Side-chain choices in a minibinder against Paenibacillus YjcQ

The target, the YjcQ protein from Paenibacillus: MKIKKNEAIMYLILKYIEQEEDPEFRKIDVEKKDFHAALEKINEAGLATNITFSRGSLLHRIKVAFTNGSRLTQAGRYFITDFESRVD

The starting binder, 93 residues long: GPPRPGRVARIDLEELDSPDDDAVIELPGVRVTARELRELVREARAWRARHPDEPDLLAPVRLPGSDRAFALLPVAAGRVIVFASIRARREAQ

The two are predicted to dock like this:
């Protein structure tokens, strides 16, 4: 079983969204930078809707991520199913 | 409280310092002893030391004599999140 760190964090975020709970880095117990990186990948891959980022003006690093009203897409549901088949 | 994902367990490493090696720890779909979980953590650290060029992978580990695969994600405050595979549960047995 090979799992990338970013995939594992993406899975945890998507499970919160699936359960209609807001994902937060403190709920998942990961560092903020890793949480933001996973959220960015989720957004880029279209795994969930309604993800917005606020960035700093100097380095354009993500300061805040907004997931209010996020919903899984079909691709997000497939990601969850695929991940669980590898872990299960 | 927020629901926990069904495929993972969060383990506080201080709980692994218990002198009771036979204490049972519940993971998704499997039970392990405290001794076994300490061994998984030790093997994950050893794997990481041998693979410094694989920073993006969770350490894949197994218990001796088991077909179960594990992956460990270190998190803040001395905790790990353990992902456990039971691929052979229903479909193979």
């Amino acid at each position: 079983m090979k799992i990338k760190k970013n995939e594992a964090i993406m899975y945890l975020i998507l499970k919160y969204i699936e359960q209609e709970e807001d994902p937060e880095f403190r709920k998942i117990d990961v560092e903020k930078k890793d949480f933001h990186a996973a959220l960015e990948k989720i957004n880029e891959a279209g795994l969930a809707t309604n993800i917005t980022f606020s960035r700093g003006s100097l380095l354009h690093r993500i300061k805040v991520a907004f997931t209010n009203g996020s919903r899984l897409t079909q691709a997000g549901r497939y990601f969850i199913t695929d991940f669980e088949s590898r872990v299960d | 409280g927020p629901p926990r994902p069904g495929r993972v367990a969060r383990i506080d490493l201080e709980e692994l310092d218990s002198p009771d090696d036979d204490a049972v720890i519940e993971l998704p779909g499997v039970r392990v002893t405290a001794r076994e979980l300490r061994e998984l953590v030790r093997e994950a650290r050893a794997w990481r030391a041998r693979h410094p060029d694989e920073p993006d992978l969770l350490a894949p580990v197994r218990l001796p004599g088991s077909d179960r695969a594990f992956a460990l994600l270190p998190v803040a405050a001395g905790r790990v999140i353990v992902f456990a595979s039971i691929r052979a549960r229903r479909e193979a047995q």

The target site included nonpolar residues such as Ile3, Leu12 and Val87, several lysines, and the acidic Asp29 and Asp88. The binder met it with strands and loops. Below, target residues are marked as such, and all others are the binder's. Every structure and outcome was computed, and none was measured.

The first variant, with threonine in place of Val75 and proline in place of Ala76, gave a predicted gain in binding over the start. Thr75, on a strand, kept valine's packing against target Asp29 and added a hydrogen bond to it, as a hydroxyl allows. In the adjoining loop, alanine had only grazed that aspartate, whereas proline lay against target Asp29, Val30 and Glu31. Either could have helped, and both entered the running best.

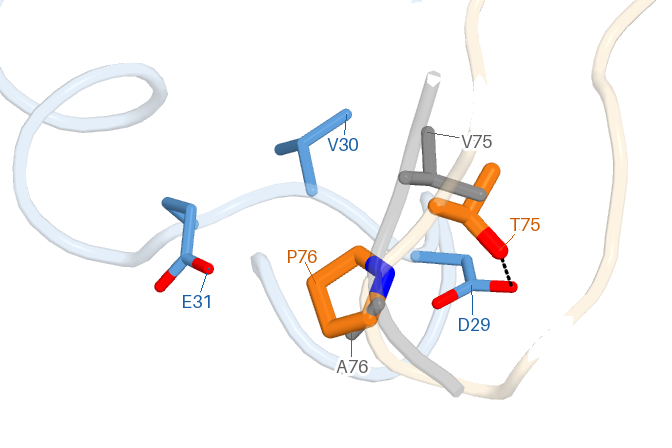
Threonine in place of Val75 and proline in place of Ala76, old side chains gray and new ones orange, with target Asp29, Val30 and Glu31 in blue. Each close-up shows one of several predicted models, with close polar atoms joined by dashes; the text follows the consensus of the predictions, so the two can differ.

Relative to the running best, isoleucine in place of Pro5 and proline in place of Ala84 strengthened the predicted association. Both old residues had made only glancing contacts. Ile5, in a loop, now rested on target Lys15, Tyr16 and Glu21, and Pro84, ending a strand, on target Val87, plausibly burying more nonpolar surface. Both were kept.

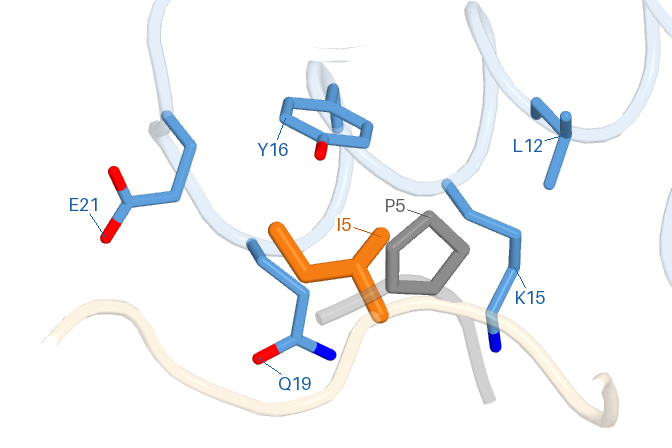
Isoleucine in place of Pro5, with target Lys15, Tyr16 and Glu21.

The computed effect of serine in place of Leu73, arginine in place of Ala77 and lysine in place of Arg79 was a large reduction in binding. Serine lost leucine's packing on target Lys5. Arg77 lay against target Asp29, but alanine's backbone hydrogen bond and Arg79's salt bridge to that residue were gone. The shorter side chains at strand positions 73 and 79 may have lacked reach.

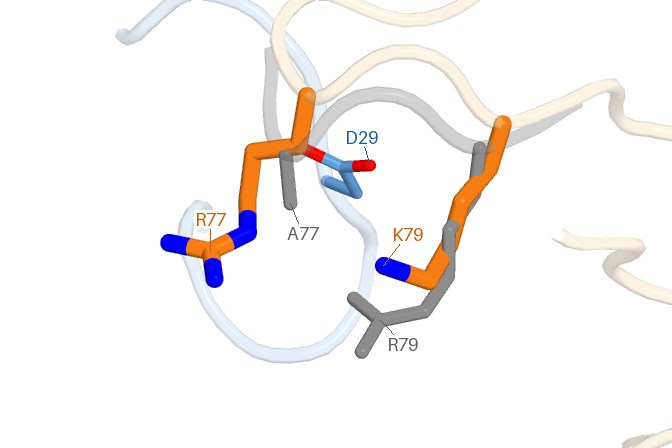
Arginine in place of Ala77 and lysine in place of Arg79, with target Asp29.

With methionine in place of Arg10 and arginine in place of Ala77, modelled engagement fell far below the running best. Strand position 10 only brushed the target before and after. Arg77 formed a salt bridge with target Asp29 but approached the like charge of target Arg26, and Ile5, Phe83 and Pro84 each lost packing.

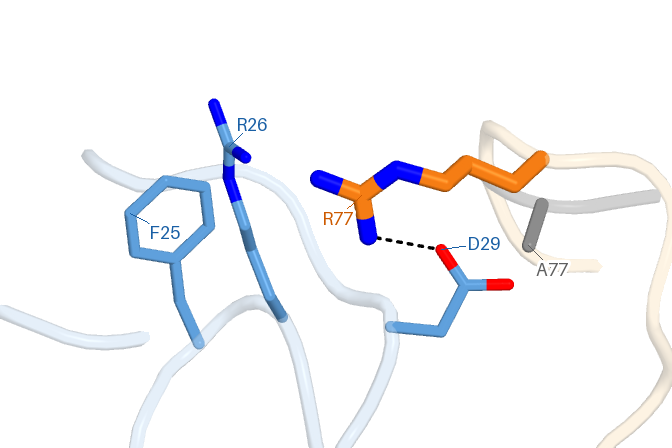
Arginine in place of Ala77, with target Arg26 and Asp29.

In this binder, methionine in place of Arg10 and asparagine in place of Ile86 sharply reduced predicted binding. Loop position 86 traded packing on target Met1 for a hydrogen bond to the backbone of target Asp88, perhaps a poor exchange where water competes for such bonds.

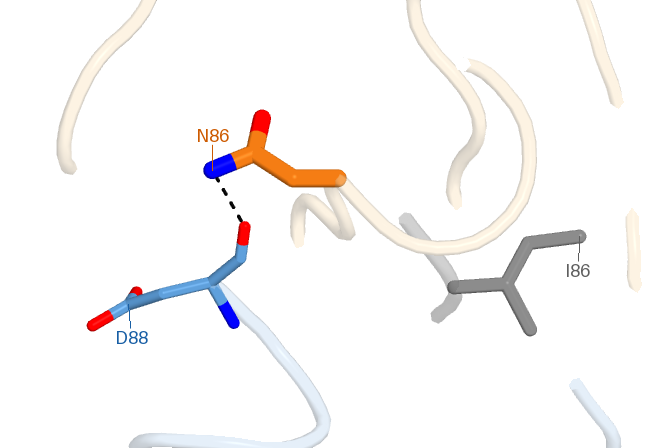
Asparagine in place of Ile86, with target Asp88.

Methionine in place of Arg10 with arginine in place of Glu43 brought a large predicted loss. Met10 settled against target Ile28, while helix position 43 had no lasting contact either way. Three poor variants now shared Met10, casting suspicion on it, although Arg10's slight contacts offered no clear reason.

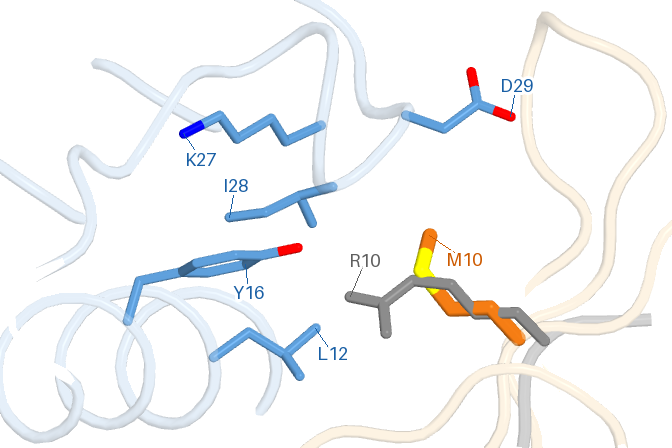
Methionine in place of Arg10, with target Tyr16, Lys27 and Ile28.

Isoleucine in place of both Leu57 and Phe83, with threonine in place of Ser85, left the predicted association about level with the running best. Ile57 kept target Lys2 but lost target Lys4, and position 85 stayed marginal. Position 83 moved from target Ala8, Leu12 and Phe83 to target Ile3 and Val87, so one nonpolar patch may have substituted for another. None was kept.

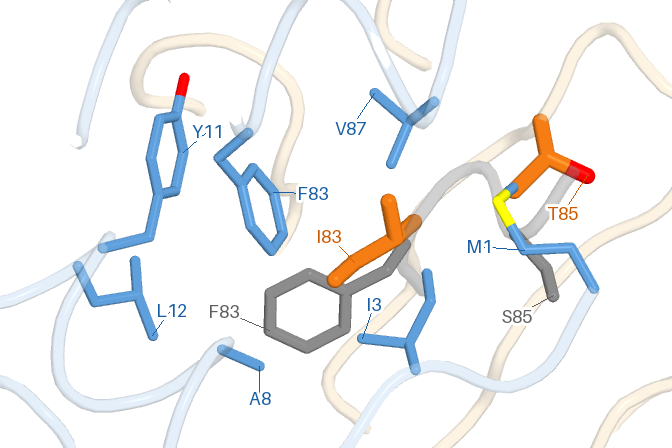
Isoleucine in place of Phe83 and threonine in place of Ser85, with target Ile3, Ala8, Leu12 and Val87.

The effect of arginine in place of Pro3 and phenylalanine in place of Pro84 was a steep drop in computed binding. Neither residue at position 3 held a contact. Phenylalanine only skimmed target Val87, where proline had packed, suggesting that the larger ring fitted poorly.

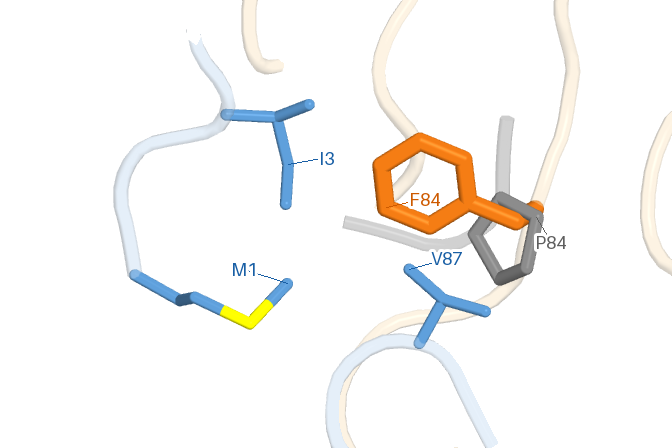
Phenylalanine in place of Pro84, with target Met1, Ile3 and Val87.

With leucine in place of Arg79 and lysine in place of Ser85, predicted engagement was greatly reduced. Lys85 leaned on target Val87, which serine had hardly reached, but uncharged leucine could not replace the salt bridge to target Asp29, a likely cost.

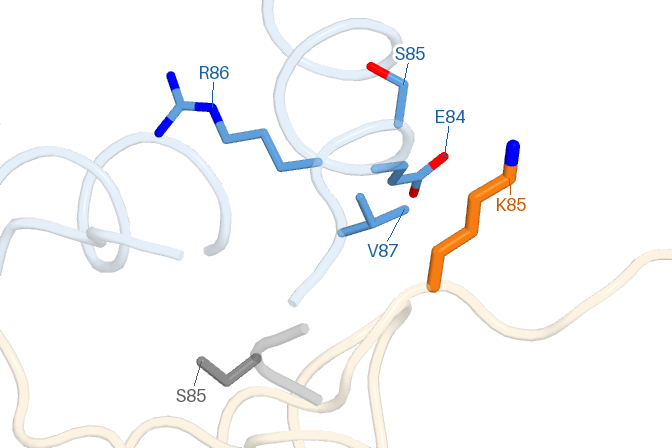
Lysine in place of Ser85, with target Glu84 and Val87.

Phenylalanine in place of Gly6 and valine in place of Pro84 lowered predicted binding. The new ring packed against target Tyr11, Phe83 and Glu84, where glycine had offered little. However, the binder shifted, Ile5 lost its packing, and position 84 left target Val87.

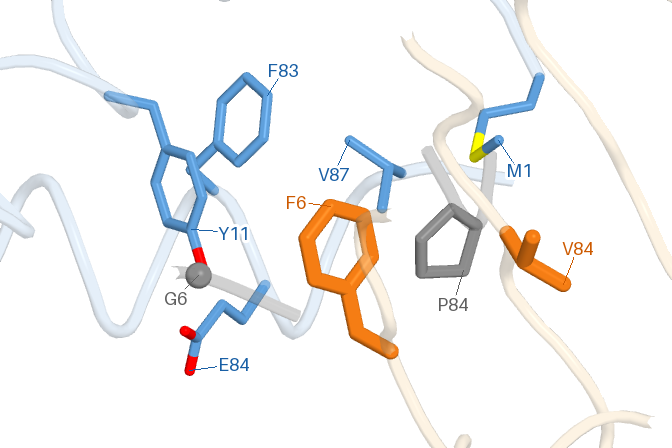
Phenylalanine in place of Gly6 and valine in place of Pro84, with target Tyr11, Phe83, Glu84 and Val87.

Arginine in place of Leu57 and aspartate in place of Arg79 produced a large predicted loss. No reliable arrangement of the complex emerged, so the new contacts were unknown. Charge repulsion was a possibility, since Leu57 had faced target Lys2 and Lys4, and Arg79 had paired with target Asp29.

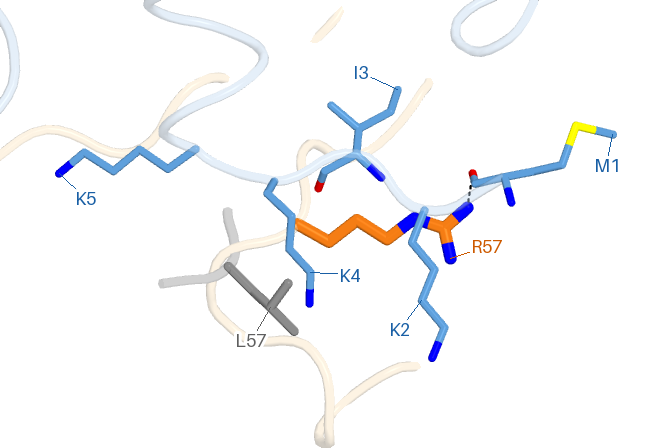
Arginine in place of Leu57, with target Lys2 and Lys4.

Against the running best, tryptophan in place of Ile5 and lysine in place of Arg7 greatly weakened the modelled association. Tryptophan gained target Leu12 and lost target Glu21, while Val8 lost target Leu12, possibly through crowding. Lys7 preserved the salt bridge to target Asp88, but the backbone hydrogen bond to target Tyr11 passed from position 7 to 5.

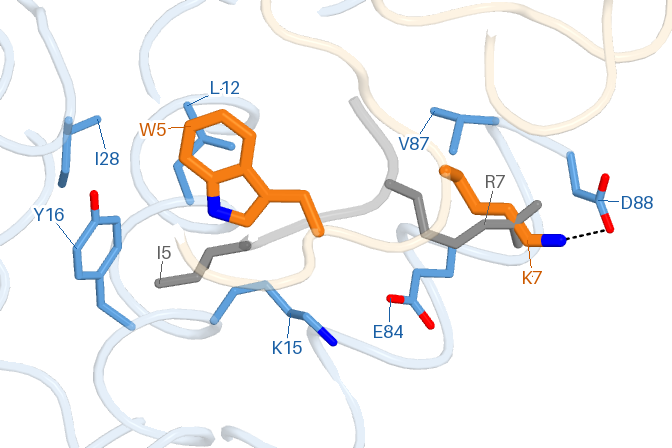
Tryptophan in place of Ile5 and lysine in place of Arg7, with target Leu12, Tyr16 and Asp88.

The predicted effect of tyrosine in place of Ile25, arginine in place of Glu43 and arginine in place of Ala77 was an improvement. Positions 25 and 43 made no lasting target contact before or after. Arg77 retained the backbone hydrogen bond to target Asp29, packed against it, and bonded to the backbone of target Arg26. Ser85 also gained a hydrogen bond to the backbone of target Met1. Both arginines had appeared in much poorer variants, so any benefit from them apparently depended on the accompanying mutations. All three were carried forward.

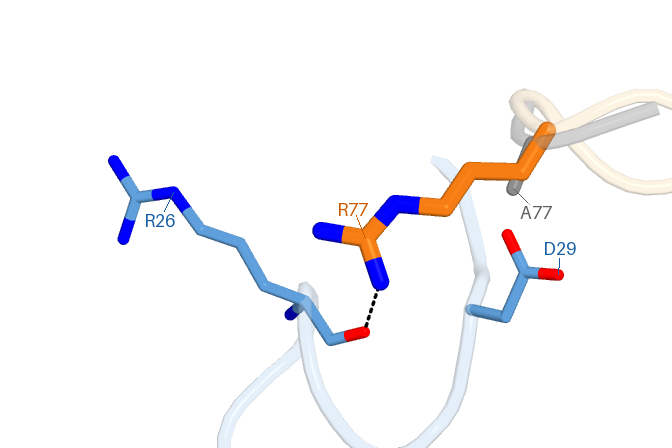
Arginine in place of Ala77, with target Arg26 and Asp29.

With valine in place of Leu57 and phenylalanine in place of Arg79, computed engagement fell far below the new running best. Valine no longer reached target Lys4, the salt bridge to target Asp29 vanished, and the binder shifted.

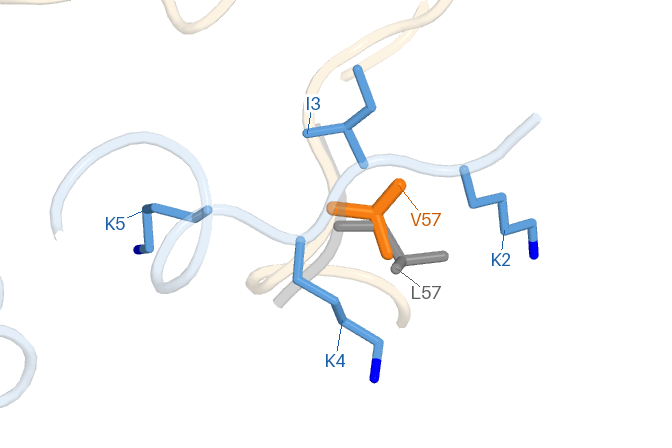
Valine in place of Leu57, with target Lys2 and Lys4.

Alanine in place of Val30 and aspartate in place of Leu57 reduced predicted binding. Asp57 kept leucine's contacts with target Lys2 and Lys4 and added salt bridges to both. These may not have repaid the cost of stripping water from the charges, or Ala30, on a strand without lasting target contact, may have unsettled the fold.

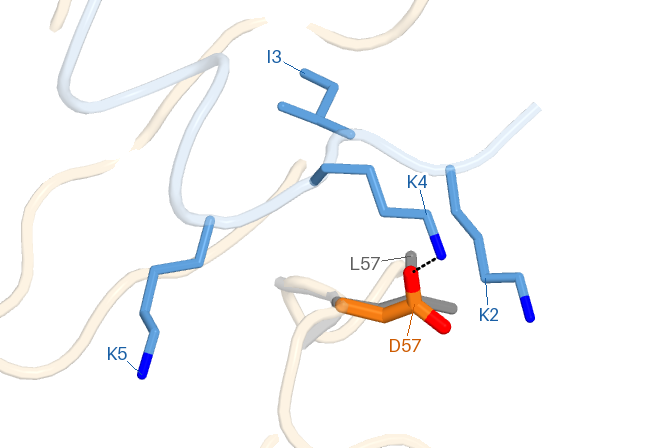
Aspartate in place of Leu57, with target Lys2 and Lys4.

Tryptophan in place of Gly6, tyrosine in place of Leu73 and phenylalanine in place of Pro76 gave a large predicted loss. Trp6 reached target Glu84, Tyr73 exchanged target Ile9 for target Val30, and Phe76 held only target Glu31. As with Phe6, the binder moved and Ile5 lost its packing, suggesting little room for a ring at position 6.

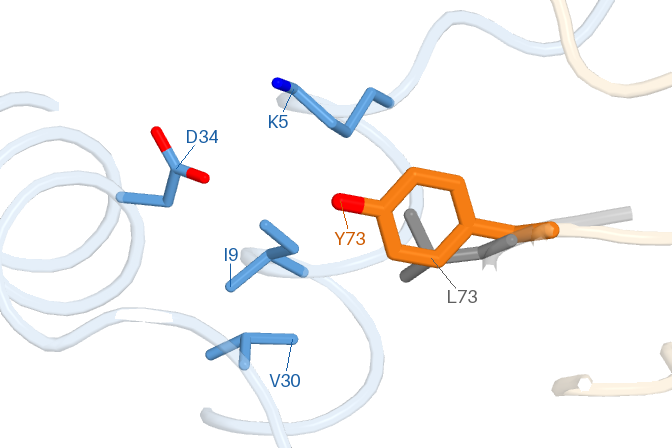
Tyrosine in place of Leu73, with target Lys5, Ile9 and Val30.

The best design overall carried Ile5, Tyr25, Arg43, Thr75, Pro76, Arg77 and Pro84. It had a confidently modelled interface and was predicted to bind far better than the start.

Its sequence: GPPRIGRVARIDLEELDSPDDDAVYELPGVRVTARELRELVRRARAWRARHPDEPDLLAPVRLPGSDRAFALLPTPRGRVIVFPSIRARREAQ

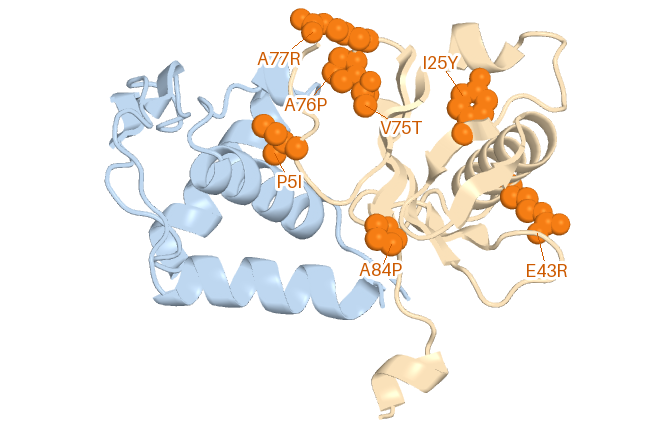
The whole final complex, target pale blue and binder pale orange, with side chains that differ from the start as orange spheres.

The predictions favored surrounding target Asp29 with a small hydrogen-bonding residue at 75, proline at 76, arginine at 79 and, in some combinations, arginine at 77. They favored nonpolar packing by Ile5 near target Tyr16, Pro84 on target Val87, leucines 57, 58 and 73 along the target's amino-terminal stretch, and a hydrophobic residue at 83. Arg7 supplied a positive charge for target Asp88, and the backbone at 56 and 58 paired with the target's.

They disfavored variants that replaced Arg79, put methionine at 10, placed a charge at 57, or introduced aromatic rings at 5, 6, 73, 76 or 84. Because mutations always came in groups, each of these preferences remained an inference.